# A nanobody against a bacterial STAS domain protein

Our target was a bacterial STAS domain-containing protein, or possibly one domain of it. Its site combined a helical surface with a neighbouring strand and loops.

The target sequence: MNKPVECHIRVDPPWLMINPVGYFAEALGKKLTESVKAVNLQGLKYVIFDFSEAPVVNSNGLAALIDICENLQDTHHLEIGFCKMSNLVLEAFQIAGMNQVGTLFATVEEAKAYFGS

The starting nanobody sequence: DVQLVESGGGLVQPGGSLRLSCAASGDISSFVLMGWYRQAPGKQRELVATIFSDGDINYADSVKGRFTISRDNAKNTVYLQMNSLRPEDTAVYYCNALRLSSGGRYEDYWGQGTLVTVSS

Predicted structure:
Amino acid sequence: MNKPVECHIRVDPPWLMINPVGYFAEALGKKLTESVKAVNLQGLKYVIFDFSEAPVVNSNGLAALIDICENLQDTHHLEIGFCKMSNLVLEAFQIAGMNQVGTLFATVEEAKAYFGS
Amino acid sequence: DVQLVESGGGLVQPGGSLRLSCAASGDISSFVLMGWYRQAPGKQRELVATIFSDGDINYADSVKGRFTISRDNAKNTVYLQMNSLRPEDTAVYYCNALRLSSGGRYEDYWGQGTLVTVSS
């Protein structure tokens, strides 16, 4: 199984854009945690995750994602959008109740329109 | 907005069969994912079966080979055929749907539940 994992982050206030790449399991979860810690969150209001390059998630990756999202909401008051999920990710998110963590969108453009209105 | 109404629950003997129905108000063509969950007394709600708009289907391991999910778009209804029922299948069964709105946001809907009791 190929396991190249990356986490691309772009800061464009008020947006924090996050593009995980690869199998969203423990390794990508740790990479995401480290990457987010390095970001200056001043002036940011919204986090948008783009899952177009992370088509599969497992329970360890999902737990890490939930922990990161709760920290961003609770300590930094950011609103969270999840975008471009595969069918497998949508099912995992449904089982986990991820609509309680953030808002689910088909596209990044729709997430930005929703939050920016 | 959208309402989901389950029916078909009841009391059945072990080894018996039931068919659950979930009727949706409105057109289910916008639903990306529909499914059945169940909750036994004192336990957490668990997935039973899901069906995607593209036809993909997933079952919990505990029901594979015994339960079948299907949908009828003309009737706006999702079904769960439950065969070879066991006492462990006793639970309230909930219908769930994930709708993609015209604005591109996924919206989550739940039915009220229907009780299935498997007992001799």

The structures and binding effects described here may be plausible, but all were computed, not measured. Residues are numbered sequentially along each chain, not by an antibody scheme.

At the outset, the binder's second recognition loop, CDR2, faced target Asn87 and Glu91 on the helical surface. Its third loop, CDR3, reached target Gln94 and ran alongside the target's Thr103 to Ala106. Each variant was made from, and compared with, the best design so far, which I'll call the parent.

Variant 1. Given Gly104 to Gln, Arg105 to Tyr and Asp108 to Glu in the binder's CDR3, binding was expected to be greatly diminished. In the parent, Gly104 made a backbone hydrogen bond with target Ala106, Arg105 lay against target Thr103, Phe105 and Tyr114, and Asp108 hydrogen-bonded to target Gln94 and Asn99. The variant could not be placed reliably, and no single swap could be blamed.

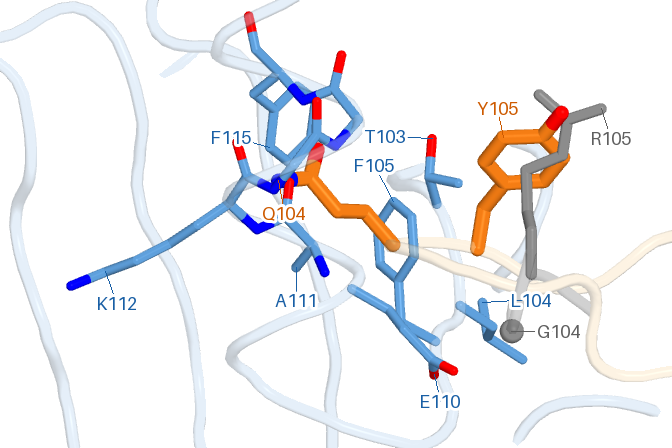
Binder Arg105 to Tyr and Gly104 to Gln, laid onto the parent's pose near target Thr103, Phe105 and Tyr114, with old side chains gray, new ones orange and target residues blue. The close-ups each come from a single predicted structure, whose polar contacts are dashed; the text counts only contacts that most of the models share.

Variant 2. Relative to the parent, the design with Asn96 to Ser, at the base of the binder's CDR3, was predicted to bind better. Both side chains hydrogen-bonded to target Gln94, but with serine, the binder's framework Tyr37 bonded to it too. The shorter side chain may have made room for that second partner. This became the parent.

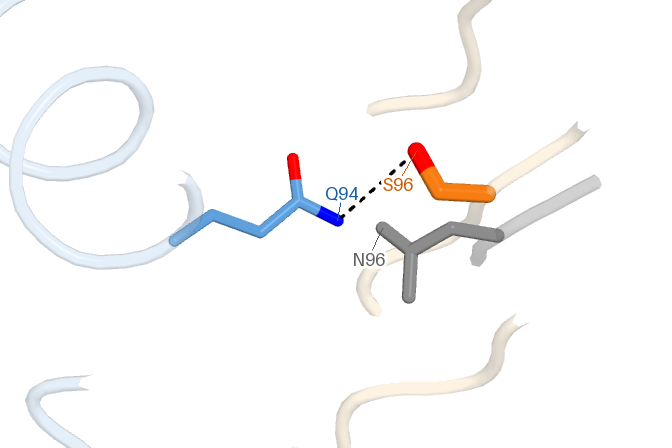
Binder Asn96 to Ser, beside target Gln94.

Variant 3. With Leu98 to Tyr in the binder's CDR3, the predicted hold on the target was far looser. Leucine had rested on target Leu90. Tyrosine also reached target Leu104 and Gln94, hydrogen-bonding to the latter's backbone, but binder Asp108 lost its bond to that glutamine. Perhaps the ring left the aspartate's charge poorly satisfied, at a cost that outweighed the new contacts.

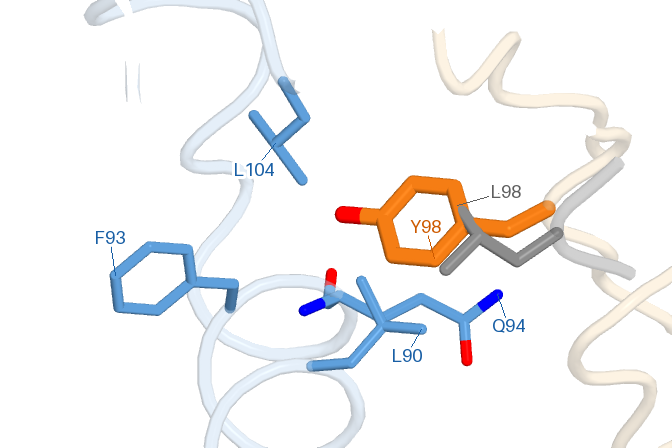
Binder Leu98 to Tyr, among target Leu90, Phe93, Gln94 and Leu104.

Variant 4. Carrying the binder swaps Phe52 to Gln, Gly104 to Tyr and Arg105 to Phe, the modelled complex appeared far less stable than the parent's. The CDR2 ring that had covered target Asn87 and Glu91 was gone, and two CDR3 residues along the target strand had turned aromatic. No trustworthy arrangement emerged to show which mattered most.

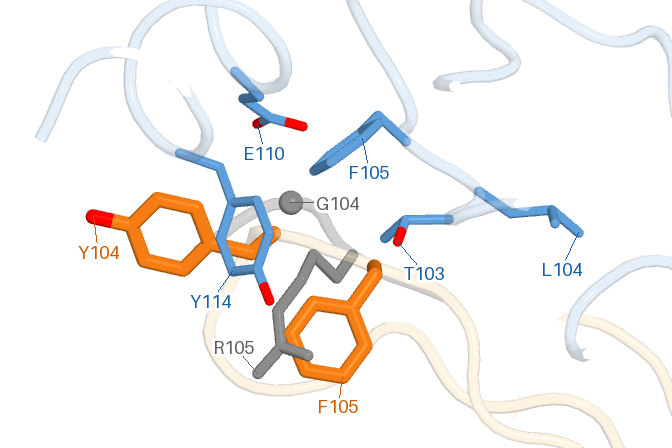
Binder Arg105 to Phe and Gly104 to Tyr, near target Thr103, Phe105, Glu110 and Tyr114.

Variant 5. For binder Ile57 to Thr, Ser96 to Asn and Asp108 to Gly, the computed call was no real difference. Position 57 made no lasting contact either way. Around target Gln94, the hydrogen bonds from binder Tyr37 and Asp108 disappeared, while binder Leu98 gained packing, which may have compensated. The parent stayed.

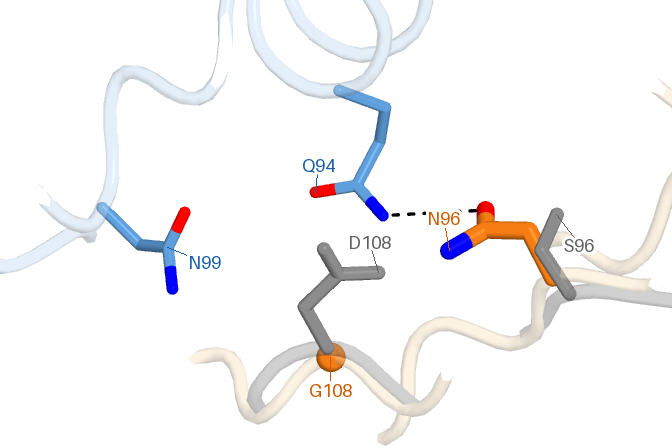
Binder Ser96 to Asn and Asp108 to Gly, beside target Gln94 and Asn99.

Variant 6. With Asp54 to Glu, Leu98 to Asn and Gly103 to Ala on the binder, predicted affinity decreased. Glutamate lost the aspartate's hydrogen bond to target Asn87, and polar asparagine only grazed target Leu90. Target Gln94 lost its bonds to binder Tyr37, Ser96 and Asp108, and a new one from the binder's Ala97 backbone apparently did not make up the difference.

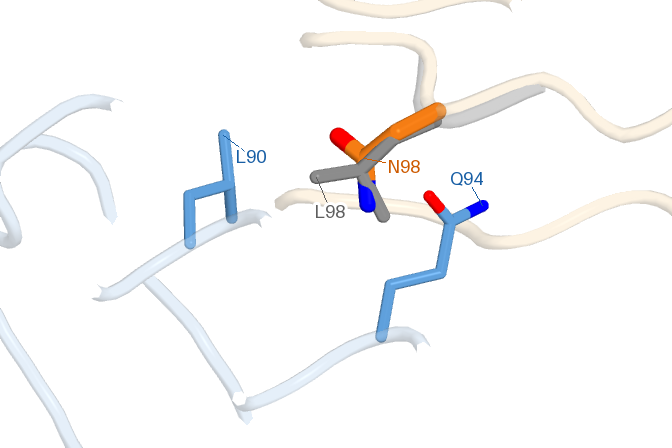
Binder Leu98 to Asn, near target Leu90 and Gln94.

Variant 7. Given binder Leu33 to Gln, Leu98 to Tyr and Asp108 to Gln, binding was expected to improve. Gln33, in CDR1, hydrogen-bonded to target Gln94. The tyrosine bonded to the backbone of target Leu90 and Gln94 and reached target Leu104, while binder Gln108 bonded to that same Gln94 backbone and lay against target Asn99. Remember that this tyrosine alone had fared badly. A neutral neighbour at 108 may have accommodated it better than aspartate, although that swap was not isolated. All three swaps were carried forward.

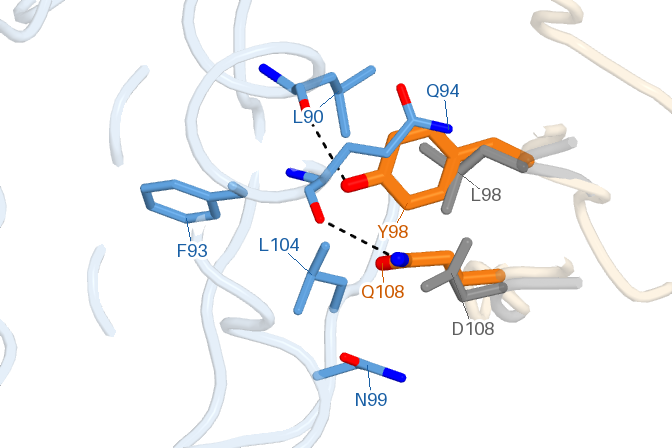
Binder Leu98 to Tyr and Asp108 to Gln, among target Leu90, Gln94, Asn99 and Leu104.

Variant 8. Judged against this new parent, a binder with Gln33 to Leu, Phe52 to Ser and Asn58 to His had a firmer predicted hold. The restored leucine gave up the bond to target Gln94 and settled against target Asn87 and Leu90, perhaps helped by the removal of the bulky phenylalanine. Serine scarcely met target Asn87. Histidine kept the hydrogen bond to target Glu91 and added packing against target Leu88. Although binder Ser96 also lost its bond to target Gln94, the combination became the parent.

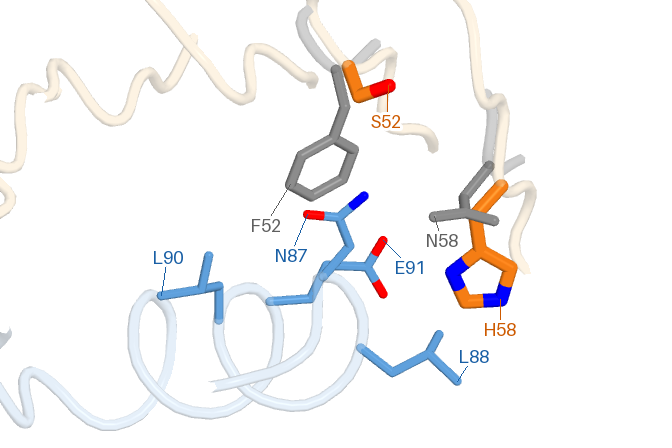
Binder Asn58 to His and Phe52 to Ser, facing target Asn87, Leu88, Leu90 and Glu91.

Variant 9. Carrying Ala97 to Pro, Arg105 to Lys and Tyr106 to Pro in the binder's CDR3, the modelled complex appeared much less stable, with no dependable geometry. Tyr106 had nestled among target Met85, Leu90, Leu104, Phe105 and Ala106, pairing its backbone with that of Leu104. Proline has neither an aromatic ring nor a backbone NH, so it plausibly disrupted both roles, though the other swaps may have contributed.

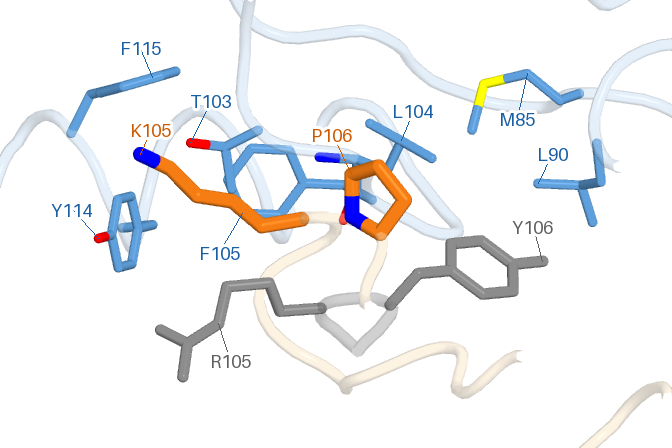
Binder Tyr106 to Pro and Arg105 to Lys, laid onto the parent's pose near target Met85, Leu90, Leu104 and Phe105.

Variant 10. For binder Leu33 to Met, Gly103 to Pro and Gly104 to Ser, the predicted call was far worse. Methionine added contact with target Glu91, proline stayed marginal, and serine kept the backbone bond to target Ala106 while touching target Glu110. These contacts did not explain the loss. Replacing two adjacent glycines may have strained the loop.

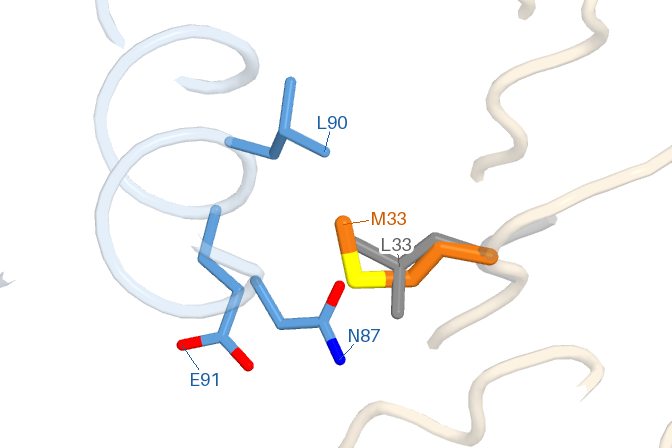
Binder Leu33 to Met, beside target Asn87, Leu90 and Glu91.

Variant 11. With Tyr98 to His, Arg105 to Tyr and Tyr106 to Asp on the binder, computed affinity fell sharply, and no reliable placement was found. Both original tyrosines had covered target Leu90 and Leu104. A smaller ring and a charged carboxylate would probably suit that greasy patch poorly, though their effects could not be separated from the arginine's loss.

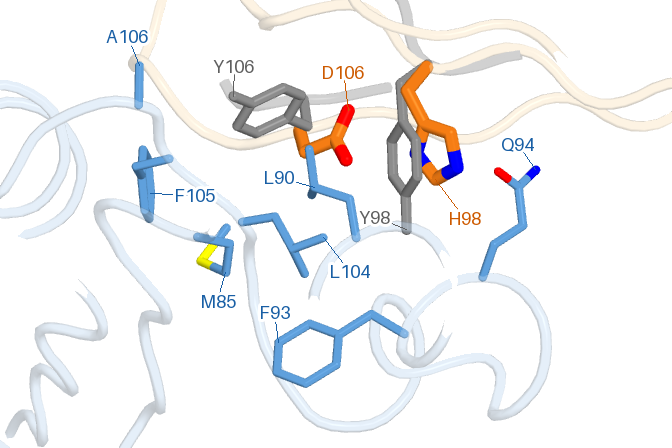
Binder Tyr106 to Asp and Tyr98 to His, laid onto the parent's pose near target Met85, Leu90, Gln94 and Leu104.

Variant 12. Given binder Gly104 to Arg alone, binding was expected to diminish. The backbone bond to target Ala106 survived, and arginine even formed a salt bridge with target Glu110. But it also leaned on target Ala106, which binder Tyr106 no longer packed against. A surface salt bridge, competing with water, may have been poor payment for disturbing that ring.

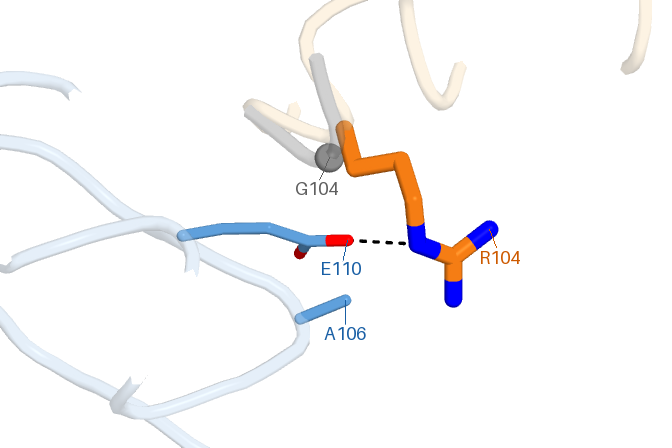
Binder Gly104 to Arg, beside target Ala106 and Glu110.

Variant 13. Relative to the parent, a binder with Gly103 to Ala was predicted to bind about the same. Either residue only brushed target Glu110, so an extra methyl group seemed to have little to gain or disturb. The glycine was kept.

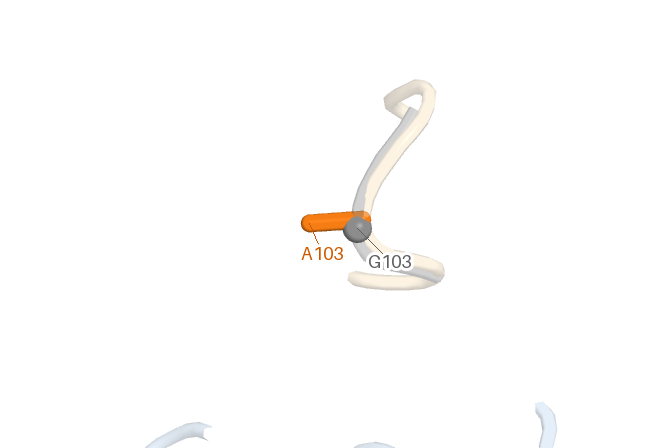
Binder Gly103 to Ala, with no target residue near enough to draw.

Variant 14. With binder Ser96 to Tyr, Gly104 to Val and Arg105 to Asn, the predicted hold was much looser, and the binding geometry was uncertain. Tyrosine may have crowded target Gln94, branched valine may have restricted the loop, and asparagine was probably too short to replace arginine across target Thr103, Phe105 and Tyr114.

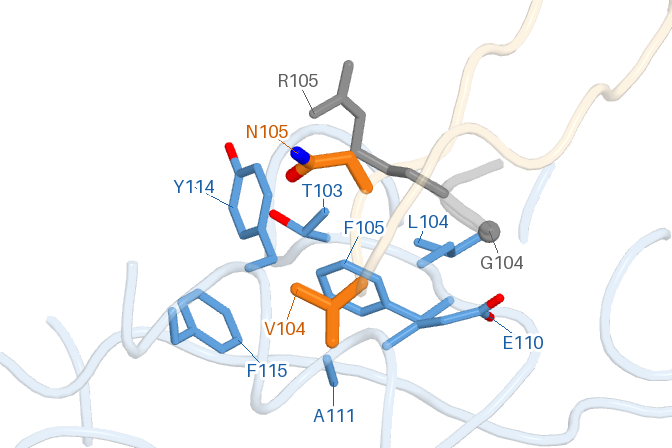
Binder Gly104 to Val and Arg105 to Asn, laid onto the parent's pose near target Thr103, Phe105, Glu110 and Tyr114.

Variant 15. Carrying binder Ser96 to Pro, the modelled complex appeared less stable. Serine by now had only a glancing contact with target Gln94, whereas proline packed against it. The added contact did not account for the result, so proline's rigid backbone may have been awkward at the base of CDR3.

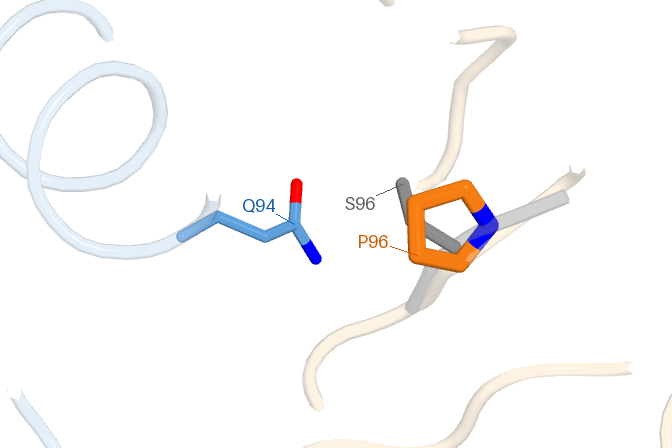
Binder Ser96 to Pro, beside target Gln94.

Variant 16. For binder Gly104 to Asp, Arg105 to Tyr and Tyr106 to His, the computed call was far worse. This replaced the whole segment that had paired with the backbone of target Leu104 and Ala106 and packed around target Phe105. No convincing complex remained, which suggested that the segment was an anchor.

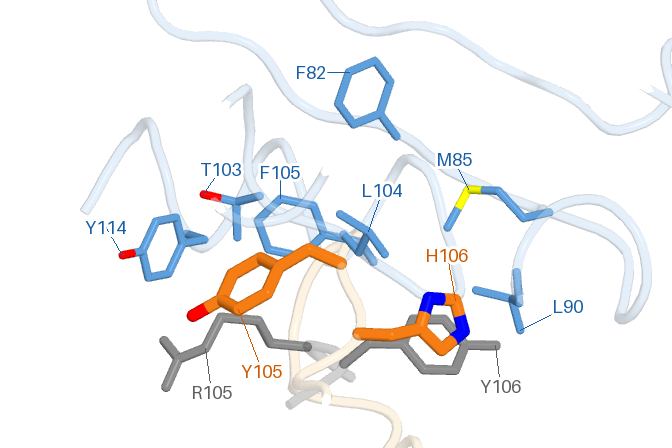
Binder Tyr106 to His and Arg105 to Tyr, laid onto the parent's pose near target Met85, Leu104, Phe105 and Tyr114.

Variant 17. With Leu33 to His in the binder's CDR1, predicted affinity decreased. Histidine still met target Asn87 but lost the leucine's contact with target Leu90. New hydrogen bonds, from binder Asp56 to target Asn87 and binder Tyr98 to target Gln94, apparently could not replace that hydrophobic fit.

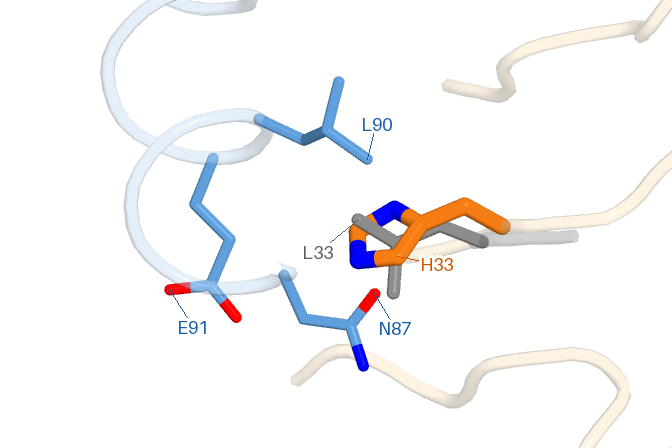
Binder Leu33 to His, near target Asn87, Leu90 and Glu91.

Variant 18. Given binder Leu33 to Gln, Ala97 to Tyr and Gly104 to Tyr, much weaker binding was expected, and the variant had no well-defined position. The leucine that met target Leu90 was gone, but glutamine there had belonged to an earlier parent. That cast more suspicion, without proof, on the large rings replacing small residues near target Gln94 and Ala106.

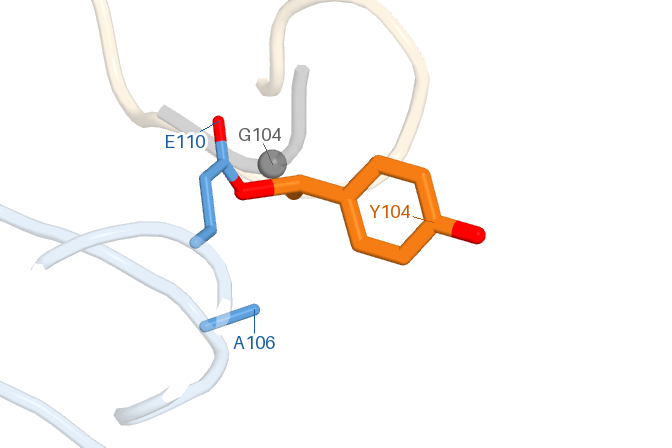
Binder Gly104 to Tyr, beside target Ala106 and Glu110.

Variant 19. Relative to the parent, a binder with Thr50 to Tyr, Ser52 to Gln and Ser96 to Asn was predicted to bind far worse. Thr50 had both packed against and hydrogen-bonded to target Glu91, while the serines made little contact. Larger CDR2 side chains may have crowded the helix, but there was no reliable structure to confirm it.

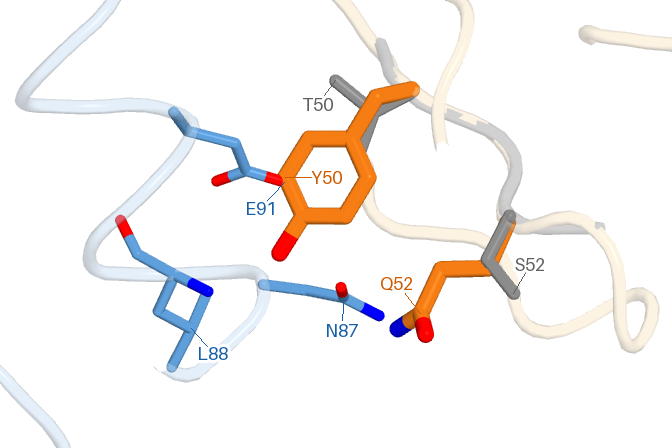
Binder Thr50 to Tyr and Ser52 to Gln, laid onto the parent's pose near target Asn87, Leu88 and Glu91.

The best design overall was therefore variant 8, predicted to bind far better than the start, with a confidently modelled interface. It carried Phe52 to Ser, Asn58 to His, Asn96 to Ser, Leu98 to Tyr and Asp108 to Gln, with position 33 back at leucine.

Its sequence: DVQLVESGGGLVQPGGSLRLSCAASGDISSFVLMGWYRQAPGKQRELVATISSDGDIHYADSVKGRFTISRDNAKNTVYLQMNSLRPEDTAVYYCSAYRLSSGGRYEQYWGQGTLVTVSS

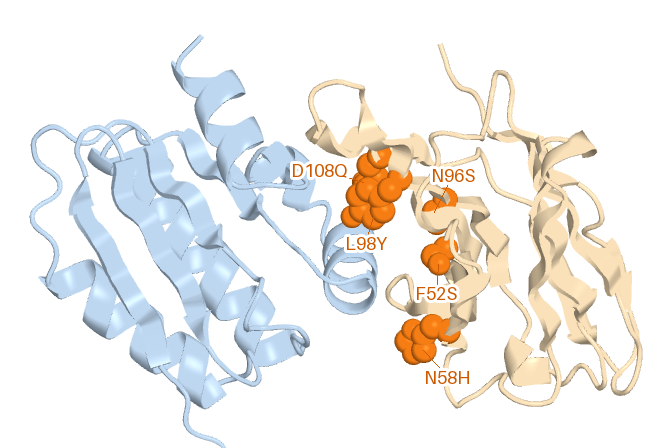
The whole final complex, with the target pale blue, the binder pale orange and side chains that differ from the start as orange spheres.

So what did this target want from a binder? Along its strand, the predictions favored binder Gly104, Arg105 and Tyr106: a glycine for backbone pairing, a long side chain across target Phe105 and Tyr114, and an aromatic ring in the hydrophobic patch. Every variant that altered this segment fared worse, although only the glycine was changed alone.

Around target Gln94, they favored a small serine at binder position 96, framework Tyr37, and Tyr98 accompanied by neutral Gln108. Elsewhere on the helix, they favored hydrophobic binder Leu33 against target Leu90, and binder Thr50 and His58 as hydrogen-bond partners for target Glu91, with a small Ser52 as part of that CDR2 combination.

On the binder, the predictions argued against proline at 96, against Tyr98 with Asp108 still in place and, less certainly, against added bulk at 50. They also argued against pursuing a new contact at the expense of an established one.